# Designing a minibinder for ribosomal RNA large subunit methyltransferase H

The target is bacterial ribosomal RNA large subunit methyltransferase H.

Target sequence: MKRVEILVVGRLKERGLRALCDDYYRRCKQSIEVHEREVSSIEDVARDLERGRRAFVVALDERGEQLTSRDFAARLASWRARADASRLVFLVGGADGLGDALRARADATISLSTMTLAHRVARVVFAEQLYRAVSIQQGAPYHRD

Starting binder: DDDDDDEEERFRFTLLLLLAIAELIYEEGFDEETEEDLESVFAYAEDPKIRKAIRDLIEALSE

The predicted pose of the binder on its target:
């Protein structure tokens, strides 16, 4: 899958933080097409997942499996290679998180930090981690080792 | 070796993030939400110099 979708709860209004996220998404362009959509609620996330094509869903949550950047790069490559889904969708919660129902519906739940981060910071950290993951794939000549 | 390059990129990213939050504070003021943003960057940062700078910044803004 070349396209990676990000469903985020809440709008990132702060210009500097928004610009930083967008810059990291844009830097991914040679490897993946990042499509972020801001929705109003976790109910909107659930409706999108039911309405759309079959998705492999990855929830970002501090209680998820903790991954290093290299682990995330390997997982991202594996998820993109799946034949049993047509979409790869990351879920990023707002100030109130994703909730237990969405976490239970996700196919994987991961954490890219050992600590709880403010939701606006978490958005920007994820964007950079996504770029880092695709950069590791470009720098690592293969994954068959 | 390769981990040194990753450390420099993380340092650079952390500085860019801190600057974006500092700009937000300059425009909107220091409040509970921006303090939580700074605390998050502090928790994320591993470099001792960045951590000290963030701590000093929070202290100065709280006076």
């Amino acid at each position: 899958m070349k396209r990676v979708e990000i469903l985020v709860v809440g709008r990132l209004k702060e210009r500097g933080l928004r610009a930083l996220c967008d810059d990291y998404y844009r830097r991914c362009k040679q490897s993946i097409e990042v499509h972020e959509r801001e929705v109003s609620s976790i109910e909107d996330v659930a409706r999108d997942l039911e309405r759309g094509r079959r998705a492999f869903v990855v929830a970002l949550d501090e209680r998820g499996e903790q991954l290093t950047s290299r682990d995330f790069a390997a997982r991202l490559a594996s998820w993109r290679a799946r034949a049993d889904a047509s979409r790869l969708v990351f879920l990023v919660g707002g100030a109130d998180g994703l909730g237990d129902a969405l976490r239970a519906r996700a196919d994987a739940t991961i954490s890219l930090s050992t600590m709880t981060l403010a939701h606006r910071v978490a958005r920007v950290v994820f964007a950079e981690q996504l770029y880092r993951a695709v950069s590791i794939q470009q720098g690592a000549p293969y994954h068959r080792d | 070796d390769d981990d040194d390059d990753d450390e420099e990129e993380r340092f650079r990213f952390t500085l860019l993030l801190l600057l974006a939050i500092a700009e937000l504070i300059y425009e909107e003021g220091f409040d509970e939400e921006t303090e939580e943003d700074l605390e998050s960057v502090f928790a994320y940062a591993e470099d001792p110099k960045i951590r000290k700078a963030i701590r000093d910044l929070i202290e100065a803004l709280s006076e």

Every structure and binding outcome here comes from calculation, not experiment.

## Variant 1

Together, E9A, L16R, A43N and Y44W are predicted to stabilize the complex. Leucine 16 only touched target L20, whereas arginine adds a salt bridge to D23 and a hydrogen bond to Y24, despite the positive R27 nearby. Also on the first helix, the small A9 settles against target Y142.

On the second helix, N43 keeps target M115 and hydrogen-bonds to the T116 backbone. W44 gives up tyrosine's hydrogen bond to target Q129 but spreads its larger ring over S113, L117, V125 and Q129. Any of these could contribute, and all carry forward in the new running best.

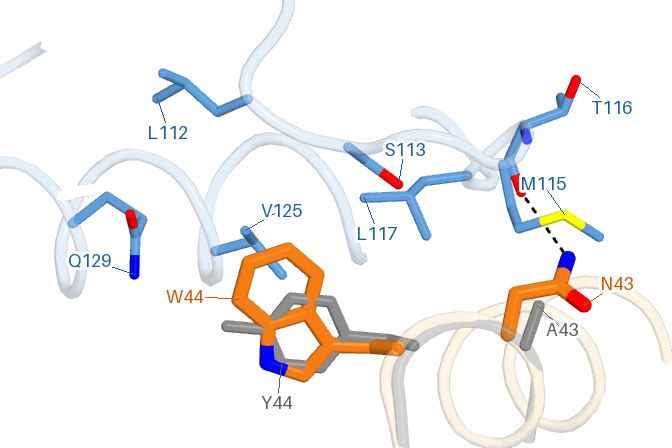
Y44W and A43N near target M115, T116, V125 and Q129, with old side chains gray, new ones orange and target residues blue. Throughout, dashed lines are the polar contacts of just the one model drawn; the description keeps to bonds found in a majority of the models.

## Variant 2

D6Q, F13Y, R16E and A20S are strongly disfavored by the calculation, which cannot place the binder reliably. Plausibly, E16 repels target D23, while Y13 brings a hydroxyl into the largely greasy site around target Y24, V124 and V125.

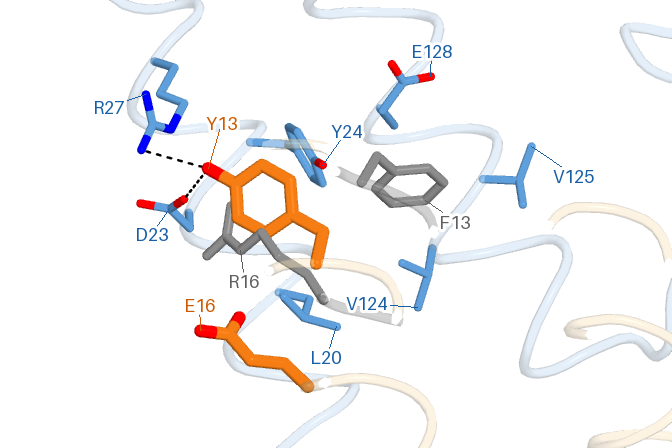
F13Y and R16E near target D23, Y24 and V124.

## Variant 3

With E8D, F13W, L24H and E33K, computed binding drops sharply. The shorter D8 loses its salt bridge to target R144. W13 hydrogen-bonds to target Y24 but leaves V124, and K33 pairs with target E14 while bringing positive charge beside R120. The new polar contacts apparently cannot compensate.

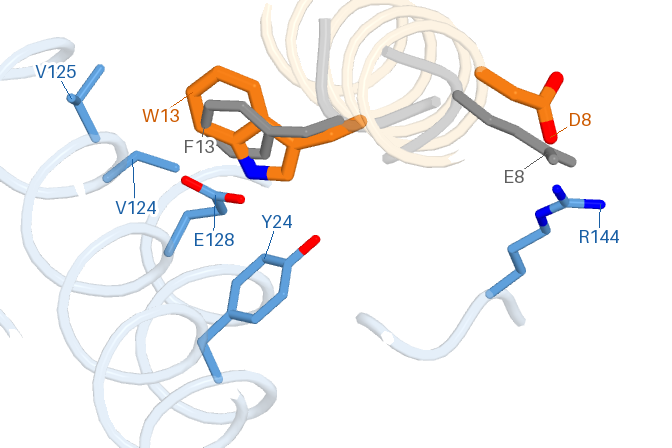
F13W and E8D with target Y24, V124 and R144.

## Variant 4

The combination A9V, F13I, L17Y and L24M is computed to be highly unfavorable, with no dependable pose. I13 removes a broad aromatic contact, and Y17 may be too bulky where leucine met target V124.

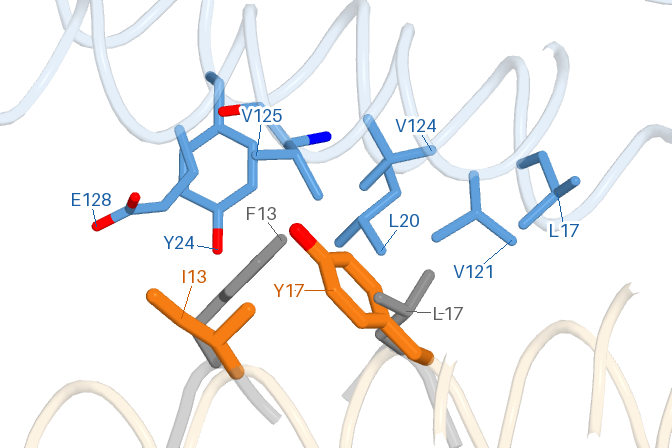
L17Y and F13I near target L20, Y24 and V124.

## Variant 5

E8Q, A9E, R12D and L17F are predicted to destabilize the complex greatly. F17 reaches more hydrophobic surface, adding target L17 and V121. However, positions 8 and 12 release target R144, position 9 leaves Y142, and binder D2 loses its salt bridge to R70. Loosening this end of the helix may outweigh the extra packing.

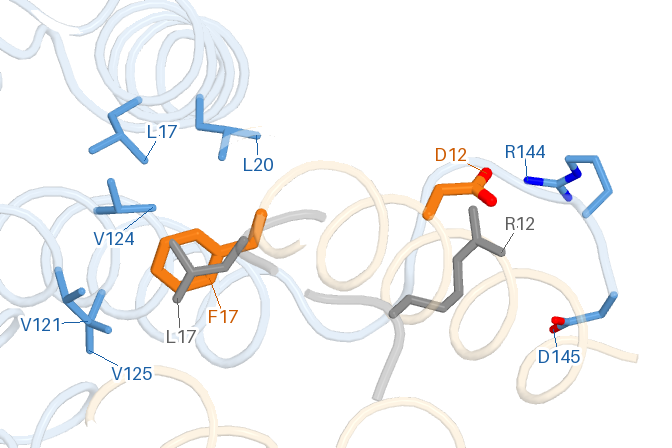
L17F and R12D with target L17, V121 and R144.

## Variant 6

Computed binding falls steeply with E27I and E33M, and the pose becomes uncertain. Binder E27 formed a salt bridge with target R15, and E33 lay against R120. Hydrophobic replacements probably suit these positive neighbors poorly.

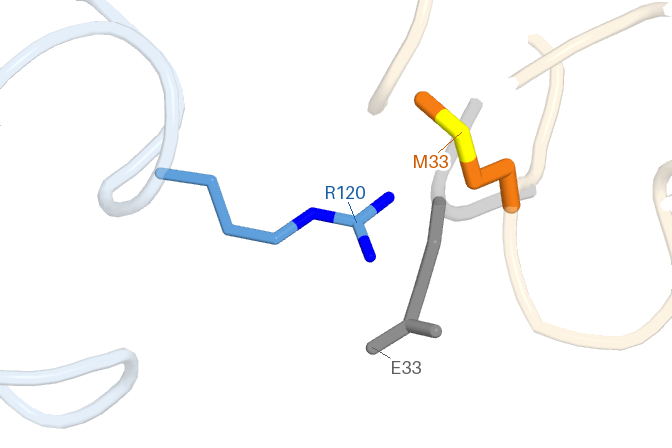
E33M beside target R120, overlaid on the earlier pose.

## Variant 7

The calculation heavily disfavors E23W, E36R, D37V and S40F, finding no reliable placement. Valine cannot keep D37's salt bridge to target R120. Phenylalanine may crowd the spot where little S40 fitted between target L117 and V121 and hydrogen-bonded to the A118 backbone.

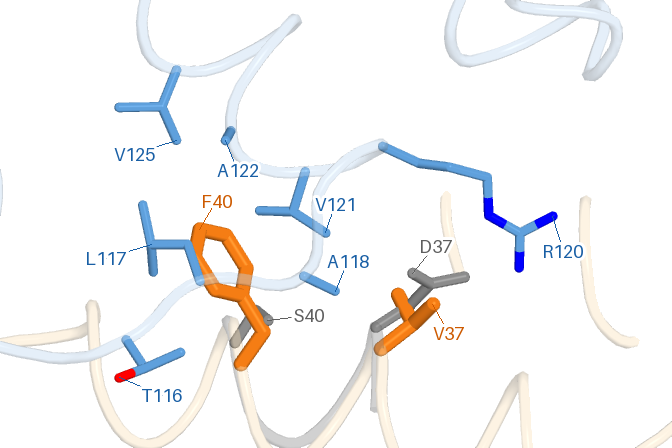
S40F and D37V near target A118, R120 and V121, overlaid on the earlier pose.

## Variant 8

D5E and L18F leave computed binding essentially unchanged. Neither position had a lasting target contact, and now E5 merely grazes target P141 and Y142. The running best stays.

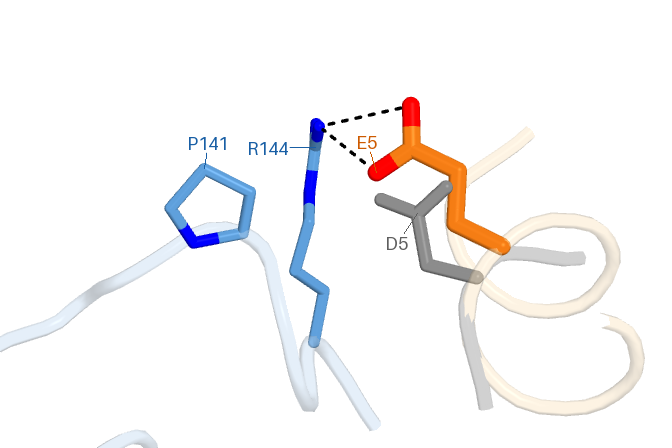
D5E near target P141 and R144.

## Variant 9

R12Q, R16E, E33L and D37T are computed to be very unfavorable, leaving the pose unresolved. E16 would face the like charge of target D23, and target R120 loses its acidic partners at 33 and 37. Either change could be costly.

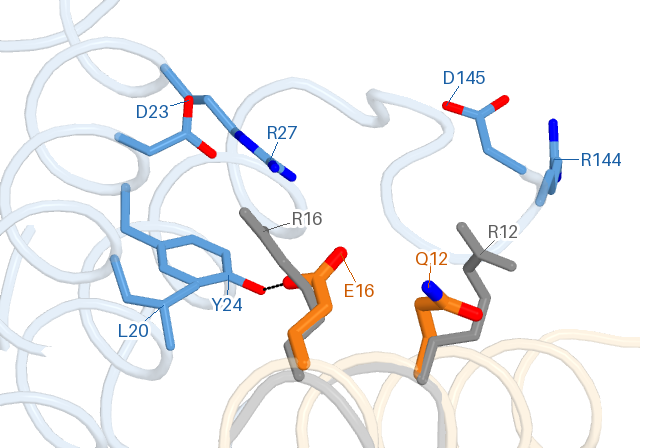
R16E and R12Q near target D23, R27 and R144.

## Variant 10

For F13I, R16T, L17E and I21V, the prediction is severe destabilization, with no trustworthy pose. The aromatic ring at 13 disappears, threonine cannot form a salt bridge with target D23, and E17 would put a charge against the hydrophobic target V124.

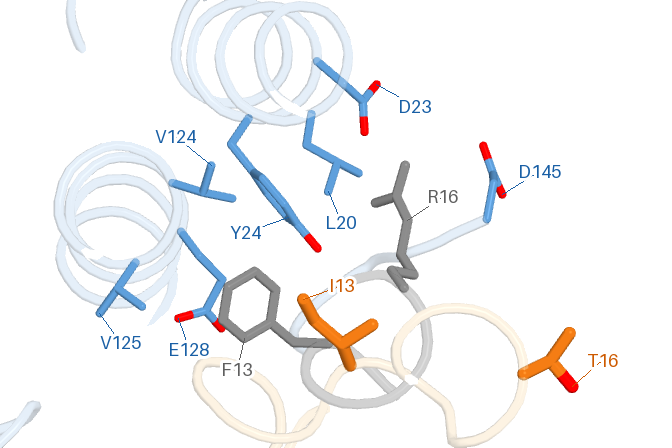
F13I and R16T near target D23, Y24 and V124, overlaid on the earlier pose.

## Variant 11

The calculation is about neutral on E8D and R12W, so neither is kept. D8 loses the salt bridge to target R144, while W12 lies against that arginine without R12's charge repulsion. The effects may cancel, or both may be small.

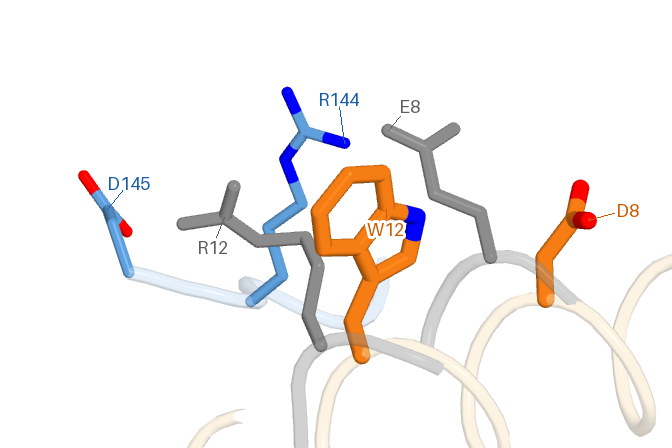
R12W and E8D near target R144 and D145.

## Variant 12

E8W, R10Q, F13P and L17A send computed binding far down, and no convincing pose emerges. Proline likely distorts the first helix, and shrinking both 13 and 17 would leave target V124 poorly covered.

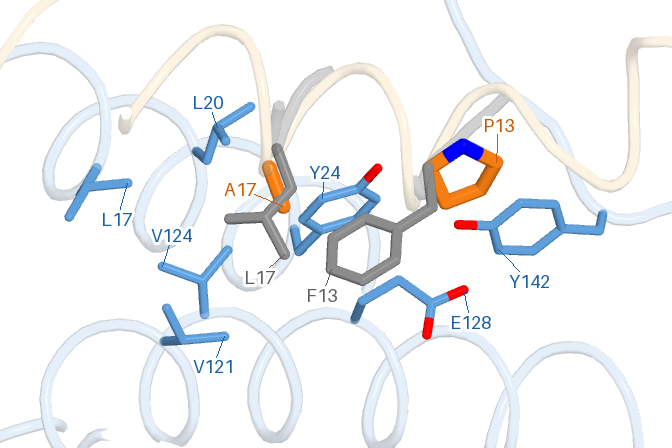
F13P and L17A near target Y24 and V124, overlaid on the earlier pose.

## Variant 13

E8N, R12A, E27D and S40V are disfavored by the calculation. Contacts with target R144 vanish, and the shorter D27 misses target R15. V40 touches target H119 and V121 but cannot make serine's hydrogen bond to A118. Binder N43 also lets go of target M115 and T116, suggesting that the second helix shifts.

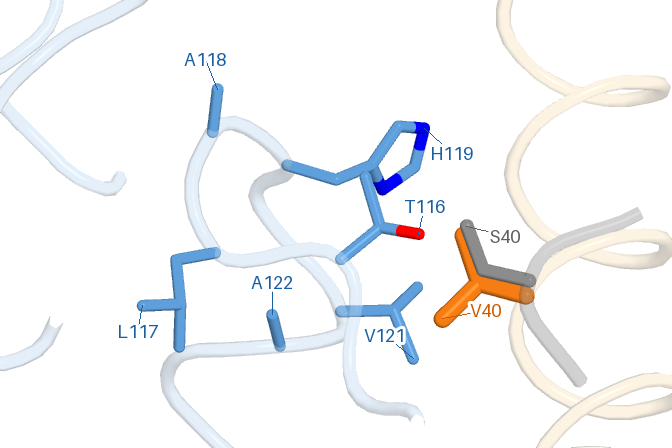
S40V among target A118, H119 and V121.

## Variant 14

R10Y, R12E, D37E and S40D are predicted to be strongly destabilizing. Local contacts explain little, since E37 and D40 preserve their predecessors' interactions and Y10 rests on target R132. The cost may lie elsewhere: binder E8 loses its salt bridge to target R144, and binder R16 and N43 lose hydrogen bonds.

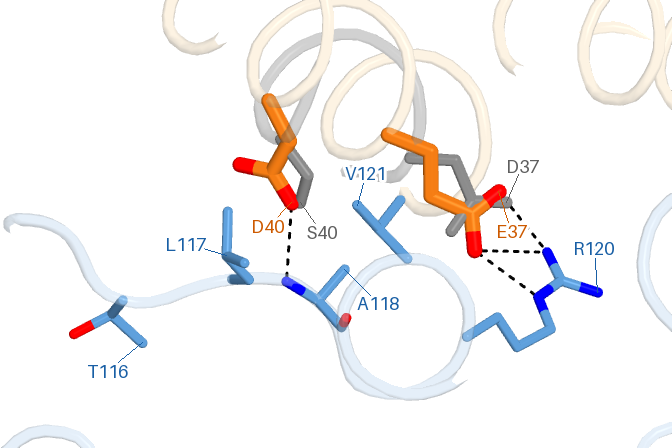
S40D and D37E with target A118, R120 and V121.

## Variant 15

With L17I and S40P, computed binding plunges and the placement is unreliable. Proline removes the hydroxyl that can bond to target A118 and may kink the second helix. Isoleucine, branching close to the backbone, may also fit target V124 less well than leucine.

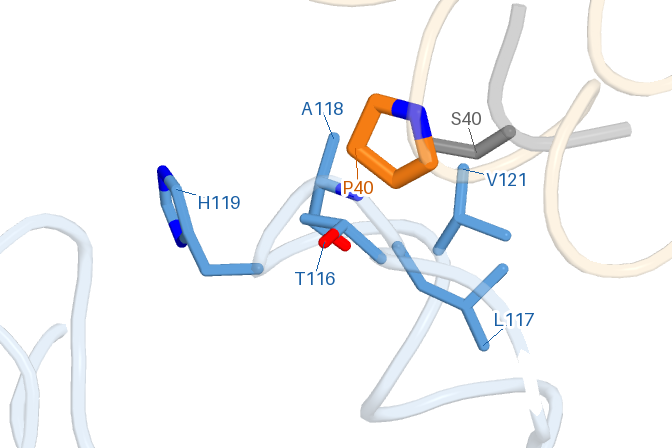
S40P near target L117 and A118, overlaid on the earlier pose.

## Variant 16

D5E, F42R, L57T and A60K are favored by the calculation and carry forward in the running best. Contacts do not explain the gain: E5 only brushes target P141 and R144, and the others make no lasting target contact. D5E also appeared in the neutral variant 8, so the more polar residues at 42, 57 and 60 may be acting indirectly.

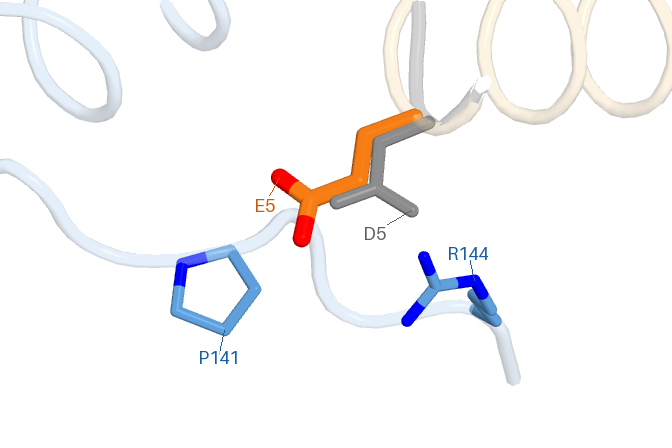
D5E beside target P141 and R144.

## Variant 17

Computed binding goes down with D6E and A20I. I20 extends alanine's contact with target G16 to L17 and L20, but E6 loses aspartate's salt bridges to target R70 and R132. Binder R16's hydrogen bond to Y24 and E27's bridge to R15 also disappear. Despite a new bridge from binder E33 to R120, the added bulk seems a poor trade.

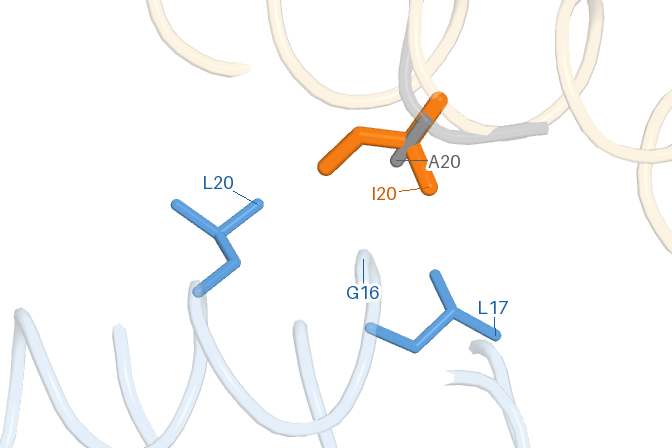
A20I against target G16, L17 and L20.

## Variant 18

R12A and I21L are computed to be favorable, and this variant becomes the running best. A12 gives up a hydrogen bond to the backbone of target R144 but keeps touching that residue, now without a like charge. L21 rests against target L17, which isoleucine only skimmed. Binder E5 and E33 gain salt bridges to target R70 and R120. R12A was also in the disfavored variant 13, so its own contribution is unclear.

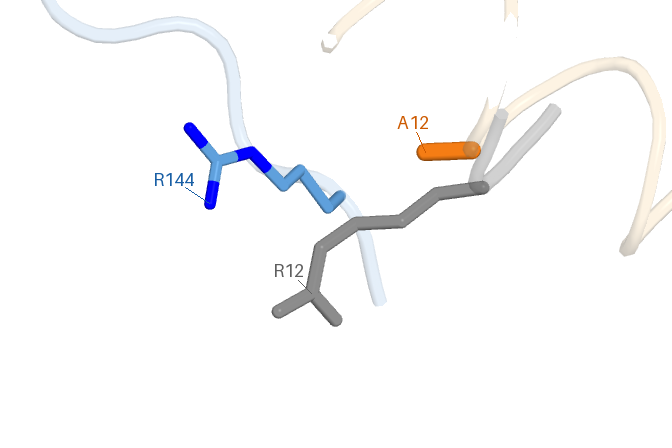
R12A beside target R144.

## Variant 19

D6W, R16Y, L17V and L21I are predicted to destabilize the complex substantially. W6 touches target R132 but forfeits the salt bridges there and at R70. Y16 keeps target L20 while losing D23 and Y24, and V17 and I21 hardly reach the hydrophobic surface. Charge pairing and packing both appear to suffer.

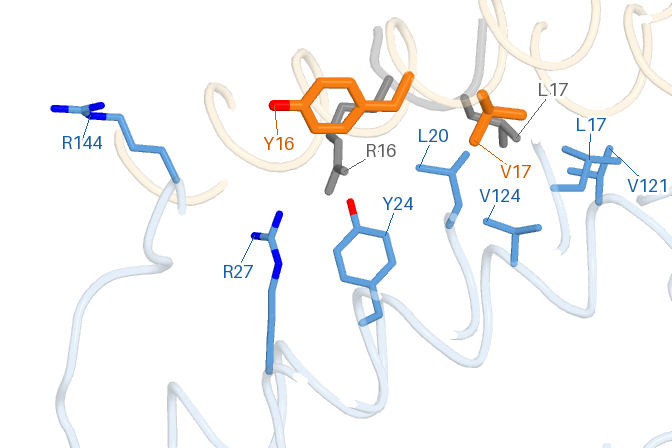
R16Y and L17V near target L20, Y24 and V124.

## What this target wants

The best design is variant 18, which combines the mutations of variants 1, 16 and 18. Its computed binding is far better than the starting binder's, and its predicted interface is confident.

Final binder: DDDDEDEEARFAFTLRLLLALAELIYEEGFDEETEEDLESVRNWAEDPKIRKAIRDTIEKLSE

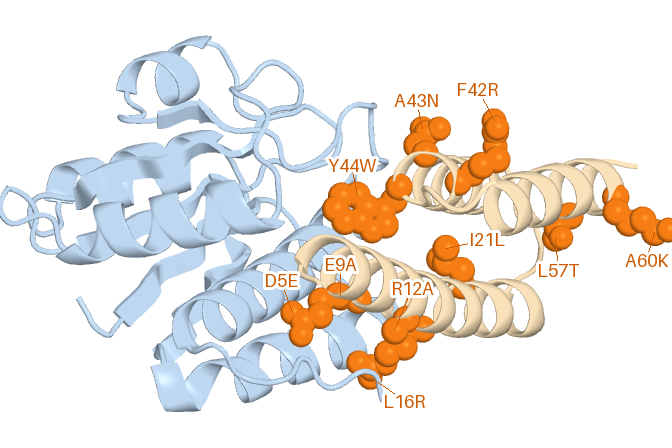
The final complex, with the target pale blue, the binder pale orange and mutated side chains as orange spheres.

Mutations always came in groups, so individual preferences are inferences. The predictions favor a hydrophobic center: binder F13 against target Y24, V124 and V125, leucines at 17 and 21 against target V124 and L17, V41 against V121, and W44 against V125 and Q129. Every variant that replaced binder F13 or L17 was strongly disfavored.

Around this center, they favor complementary charges. Acidic binder residues at 2, 5 and 6 meet target R70, with D6 also reaching R132. Binder E27 pairs with target R15, E33 and D37 with R120, and R16 with D23. Binder S40 and N43 supply hydrogen bonds to the backbone of the target loop at A118 and T116, while alanine suffices at 9 and 12.

The predictions argue against prolines in the contacting helices, extra bulk at binder positions 20 and 40, an acid at 16, and trading salt bridges for hydrophobic contact.